User: Which surface of the target, a bacterial phage integrase N-terminal SAM-like domain-containing protein, does this 63-residue minibinder cover?

Target: MRETKTKDLDNVFFWETAWRFLDYELLKIRKKSLNTVAAYRASLNIYIDYLENVKGIRRENICFSDLGKENLKEYLMWMTEDKKWSPKTCNLRMTAIRSLLSYASEECIDITPLSVSSKTGPMSRFSAN

Starting binder: MKNKNDENGYFSDRNLKAFEARLKAAKSEIEYMKEKGYSEEEILEFRLEAAREMKEFIRKLPQ

Structure prediction before any mutation:
Amino acid sequence: MRETKTKDLDNVFFWETAWRFLDYELLKIRKKSLNTVAAYRASLNIYIDYLENVKGIRRENICFSDLGKENLKEYLMWMTEDKKWSPKTCNLRMTAIRSLLSYASEECIDITPLSVSSKTGPMSRFSAN
Amino acid sequence: MKNKNDENGYFSDRNLKAFEARLKAAKSEIEYMKEKGYSEEEILEFRLEAAREMKEFIRKLPQ
């Protein structure tokens, strides 16, 4: 019950952060070209579709934990083995996801109140699930 | 279907505008509630309702 409520907030945070990354961070802060931003949009669309169609994770349930290391390894294998995309395309797709994840890390720190900051860091690699 | 989704995907300009409007409205309401001294329970209840509405919006996005 409590975890279900938290999942809805985690989902909103994912979409909010992805939107801000594409429309604000890349475009207005980093001043990337429209073509570059479009490439990031396409790459994120493809990953979200992958999560829904291949992993069974519906778009209204996606959280940043779904961009974790194990899922990205499986995604890379899917892109190379099933889609047979070129190394250049696979790298582009992965770069977009990793960049969003990196931005989300900074966004969480910058936005989260200091009173909860001791709990916002990711779990250590040895205790992460 | 997927080829058309690349042009009108989840992050189309229309969808991004809709995301922005919903997020700003929710954030503005939360800030108002904090300023007026609403309880943490009342603010959480609003956030959860807003999240449910956003989730429904996300569910309806074109594939």

Expert: It covers a mostly helical face around the target's W15 and W19, bordered by charged residues and a loop carrying R59, E60 and N61. The binder meets it with two helices and the loops at either end. All structures and binding changes discussed here are computed predictions rather than measurements.

User: With the starting binder as the baseline, what does E20→I/I58→E do?

Expert: Predicted binding is much weaker, and no reliable bound arrangement emerges. Binder E20 lies against target W19, and I58 against target W15, R59 and E60. Putting a carboxylate between a tryptophan and another acid may be the problem, but there are no new contacts to judge from.

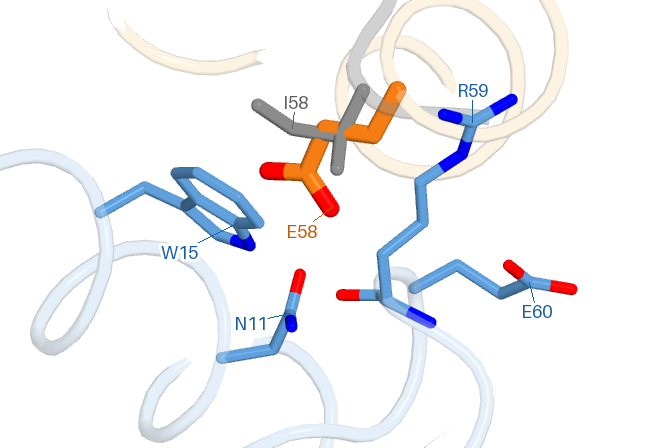
Binder I58→E, with the old side chain gray, the new one orange, and target N11, W15, R59 and E60 blue. Dashes in these pictures mark polar contacts in a single prediction; the description keeps to bonds found in a majority of the models.

User: What about K27→R/K36→Q?

Expert: Predicted binding is essentially unchanged, so the baseline stays. Arginine keeps lysine's salt bridge to target E16, and binder position 36 makes no lasting contact either way. Binder D13 loses its salt bridge to target R41 without apparent cost.

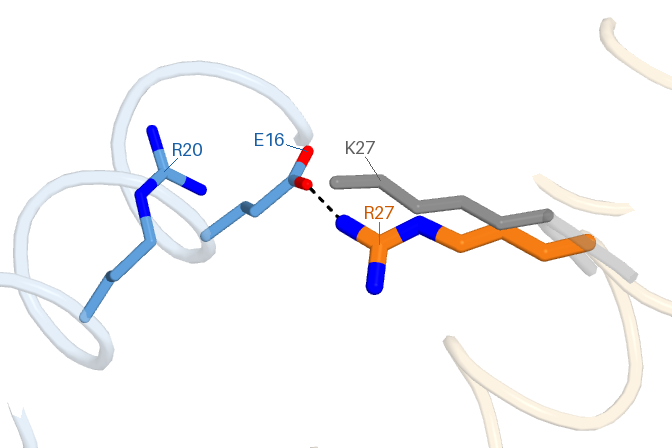
Binder K27→R beside target E16 and R20.

User: And D13→E/K55→Y?

Expert: This pair is predicted to impair binding severely. Tyrosine still rests on target E60 but loses lysine's salt bridge to D8 and hydrogen bond to N61. Binder position 13 also loses its bridge to target R41. Since the previous variant tolerates that loss, K55→Y is the likelier cause.

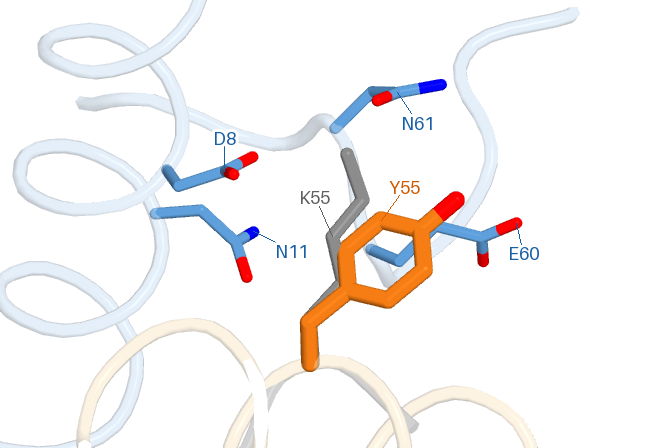
Binder K55→Y among target D8, N11, E60 and N61.

User: How does L16→G/E20→M fare?

Expert: The modelled interface improves, and this becomes the baseline. Both old side chains lie against target W19; glycine now only grazes it, while methionine rests on target E16. Binder F19 also gains contact with target V12. Removing the acid at position 20 may ease repulsion from target D23, although binder D13 now approaches that residue. Neither replacement can be credited separately.

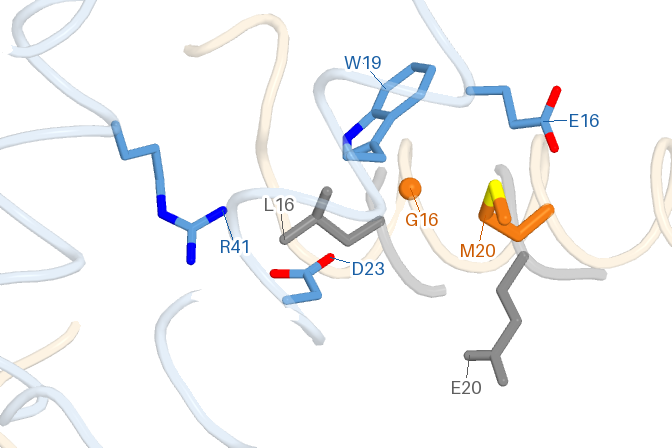
Binder L16→G/E20→M with target E16, W19, D23 and R41.

User: What happens with M1→E/Y10→K?

Expert: Predicted binding holds about level, and neither replacement is kept. Like tyrosine, lysine touches target W15, I48 and R59 and makes a backbone hydrogen bond to N45. It trades a hydrogen bond to target D49 for a salt bridge, perhaps offset by the positive target R59 nearby. Binder position 1 stays off the interface.

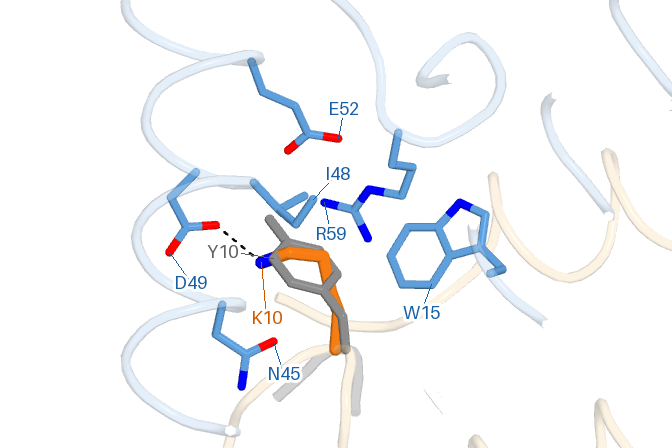
Binder Y10→K with target W15, N45, I48, D49 and R59.

User: And Y10→F/D13→K/M54→L?

Expert: Predicted binding is stronger, and all three enter the baseline. Lacking the hydroxyl, binder F10 loses the hydrogen bond to target D49, and it leaves I48 for W19 while staying on W15. The backbones of binder F11 and S12 gain hydrogen bonds to target W19. Lysine removes a like-charge pairing with target D23, and leucine keeps methionine's contact with target V12. A better-seated loop and less repulsion could both contribute.

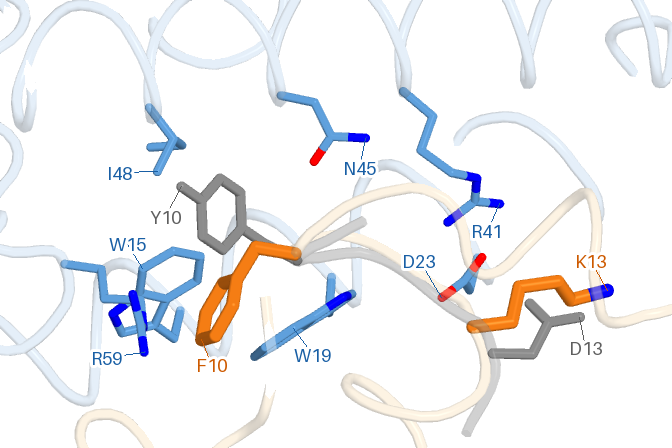
Binder Y10→F/D13→K with target W15, W19, D23, R41 and N45.

User: What does K13→R/L23→E do?

Expert: It makes little difference to predicted binding, so the baseline stands. Glutamate keeps leucine's contact with target E16 despite their shared charge, and arginine sits near the likewise positive target R41. A new salt bridge from binder D6 to target R41 may compensate.

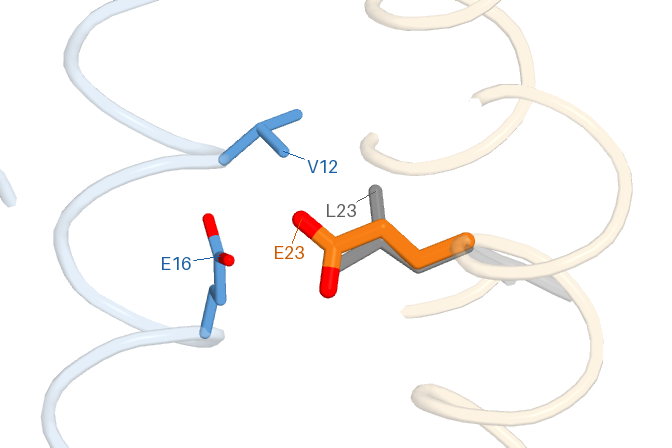
Binder L23→E beside target V12 and E16.

User: How about F11→K/E45→K/R59→M?

Expert: The modelled interface deteriorates sharply. Binder F11 fills a hydrophobic pocket that includes target W15, A18, W19, L22, L44 and I48, whereas lysine merely brushes R41 and N45. Binder F10 moves partly into the vacancy. Methionine keeps contact with target E60 but loses a backbone hydrogen bond to target R59, and binder position 45 stays clear of the target. The cost of burying a charge probably keeps lysine out of the pocket.

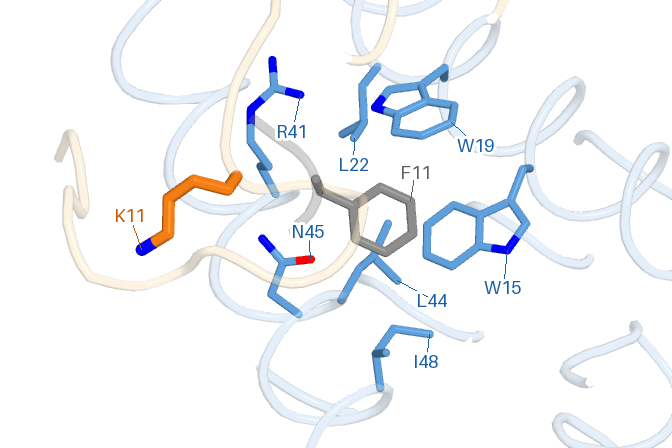
Binder F11→K with target W15, W19, L22, L44 and I48.

User: And K13→D/G16→F/R47→A?

Expert: This variant is predicted to bind far worse. Aspartate returns a negative charge to the vicinity of target D23, and phenylalanine presses on target W19 and D23, where glycine left room. Binder F11 loses backbone hydrogen bonds to target W19 and N45, suggesting a displaced loop. Binder position 47 only skims target L9, before and after.

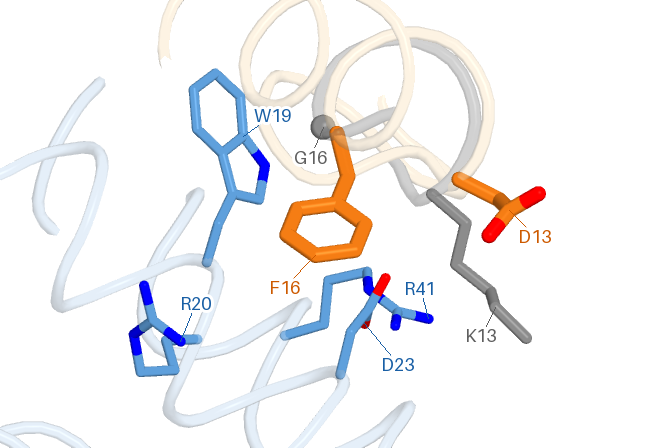
Binder K13→D/G16→F with target W19, R20, D23 and R41.

User: What comes of D6→Q/K55→R?

Expert: Predicted binding is about the same, and the baseline is retained. Arginine preserves the salt bridge to target D8 and hydrogen bond to N61, adding contact with target N11 but approaching the positive K7. Binder position 6 moves from grazing target R41 to resting on A38. Either long, basic side chain seems to suit binder position 55.

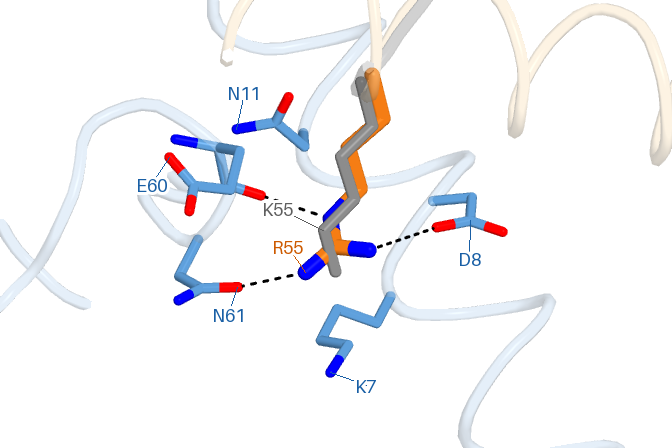
Binder K55→R among target K7, D8, N11, E60 and N61.

User: What about F19→N/K27→M?

Expert: Predicted binding is greatly reduced. Binder F19 spans target V12, W15, E16 and W19, while the small, polar asparagine reaches only W19. Uncharged methionine loses lysine's salt bridge to target E16. Both the lost hydrophobic cover and the lost charge pair could matter.

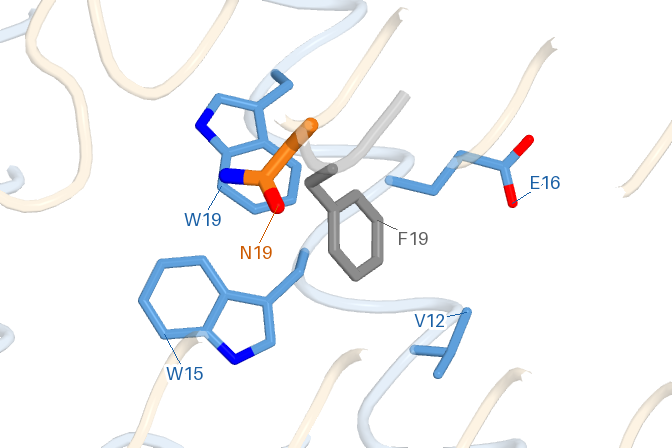
Binder F19→N with target V12, W15, E16 and W19.

User: And N15→A/K55→P/L61→N?

Expert: These are predicted to impair binding heavily, leaving no dependable model of the complex. In the baseline, binder N15 touches target W19, K55 pairs with target D8, and the L61 backbone bonds to target R59. Proline lacks both the charge and the backbone NH that a helix needs, making it a plausible but unconfirmed cause.

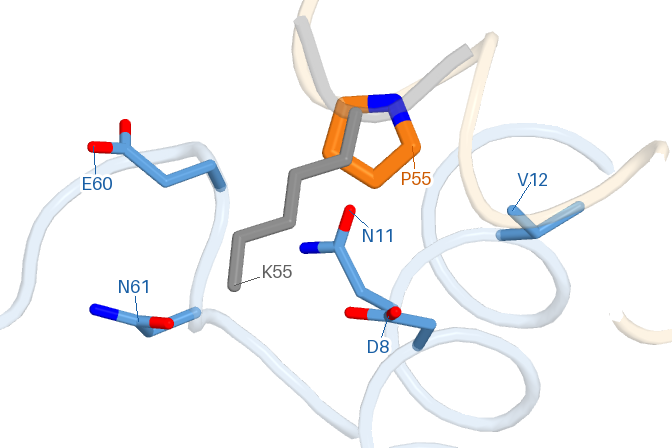
Binder K55→P with target D8, N11, V12, E60 and N61.

User: How does M20→R/F46→Y fare?

Expert: Predicted binding hardly shifts, so neither is carried forward. Arginine exchanges methionine's contacts with target E16 and R20 for a salt bridge to target D23, apparently an even trade. Binder position 46 remains outside the interface.

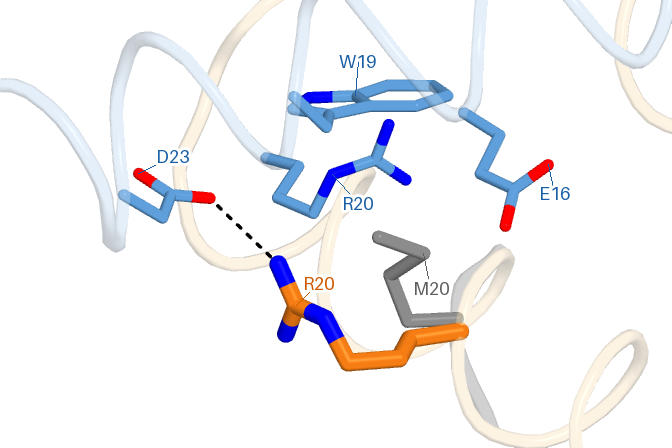
Binder M20→R with target E16, W19, R20 and D23.

User: What does N15→S/G16→F/R59→I do?

Expert: Predicted binding is weaker. Serine keeps the contact with target W19, and isoleucine stays on target E60 but loses the backbone bond to target R59. Phenylalanine again leans on target W19 and D23, and binder F11 again loses its backbone bond to W19, which hints at crowding.

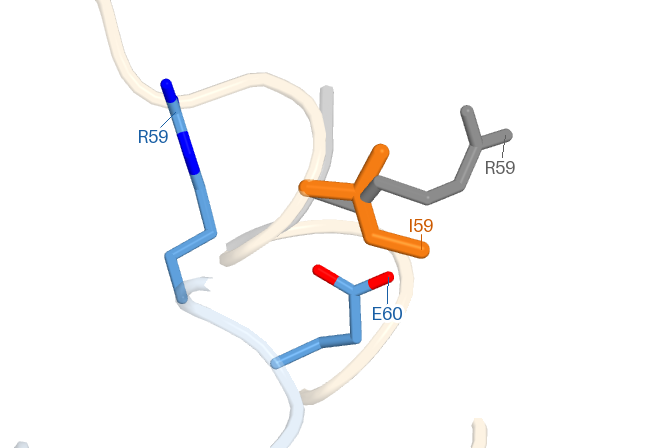
Binder R59→I beside target R59 and E60, with the old binder overlaid on the new pose.

User: And G16→Y/M20→R?

Expert: The modelled interface deteriorates. Tyrosine adds bulk against target W19 and D23, arginine holds none of methionine's contacts, and binder F11 and S12 lose their backbone bonds to target W19. Because M20→R is tolerated in an earlier variant, suspicion falls on tyrosine, which may also keep arginine from target D23.

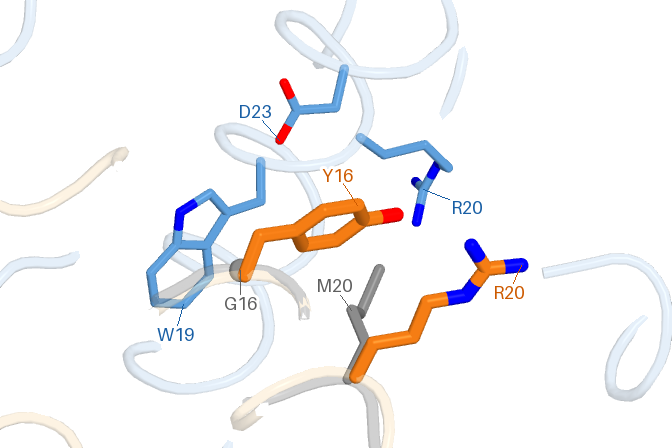
Binder G16→Y/M20→R with target W19, R20 and D23, the old binder superimposed on the new pose.

User: What happens with K13→E/G16→W?

Expert: Predicted binding is far weaker. Tryptophan lies across target W15, A18 and W19, while glutamate loses lysine's light contact with target D23 and R41. Binder F10 leaves target W19, and binder F11 loses its backbone bond there. A ring at binder position 16 seems to compete with the loop for W19. The larger losses among these variants also involve an acid at binder position 13, which may add to the harm.

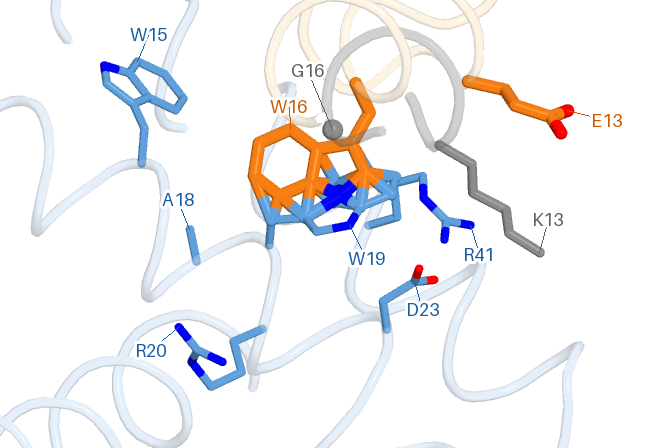
Binder K13→E/G16→W with target W15, A18, W19, D23 and R41.

User: How about F11→L/R59→A?

Expert: Predicted binding is improved, and both join the baseline. Leucine occupies phenylalanine's pocket and keeps the backbone bonds to target R41 and N45, though it loses the one to W19 and its contact with F14. Alanine retains the backbone bond to target R59 and the contact with E60, so neither needs arginine's long side chain. The contacts do not explain the gain.

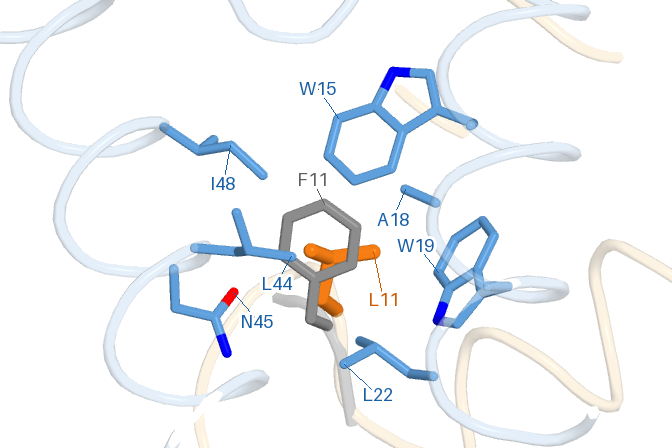
Binder F11→L with target W15, A18, W19, L22, L44 and I48.

User: Which design is best overall?

Expert: The one carrying Y10→F/F11→L/D13→K/L16→G/E20→M/M54→L/R59→A, which is predicted to bind far better than the start.

Its sequence: MKNKNDENGFLSKRNGKAFMARLKAAKSEIEYMKEKGYSEEEILEFRLEAARELKEFIAKLPQ

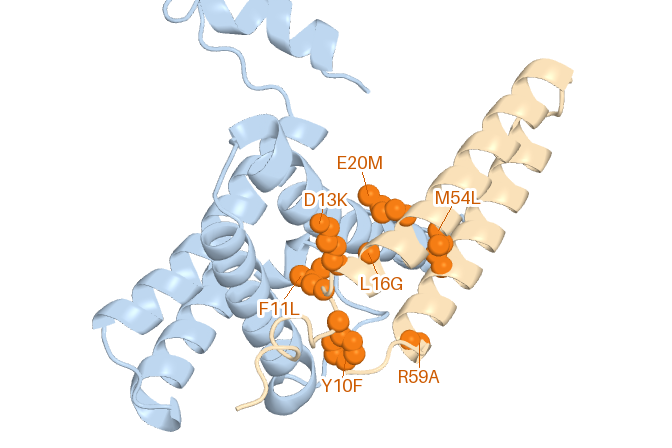
The whole final complex, with the target pale blue, the binder pale orange, and side chains that differ from the start as orange spheres.

User: What does this target want from a binder?

Expert: The predictions favor hydrophobic cover around target W15 and W19, although individual roles are inferred because the replacements come in groups. On the binder, that means leucine or phenylalanine in the pocket at position 11, with F10, F19 and I58 over the tryptophans and L54 on target V12. Backbone hydrogen bonds fasten binder positions 10 to 12 to target W19, R41 and N45, and the binder's C-terminal stretch to target R59.

At the rim, they favor lysine or arginine at binder positions 55 and 27, facing target D8 and E16 respectively, and a basic residue at binder position 13. Glycine suits binder position 16, methionine or arginine serves at 20, and alanine suffices at 59.

They disfavor binders with a charge at 11 or 58, an aromatic ring at 16, a small polar residue at 19, tyrosine or proline at 55, and probably an acid at 13.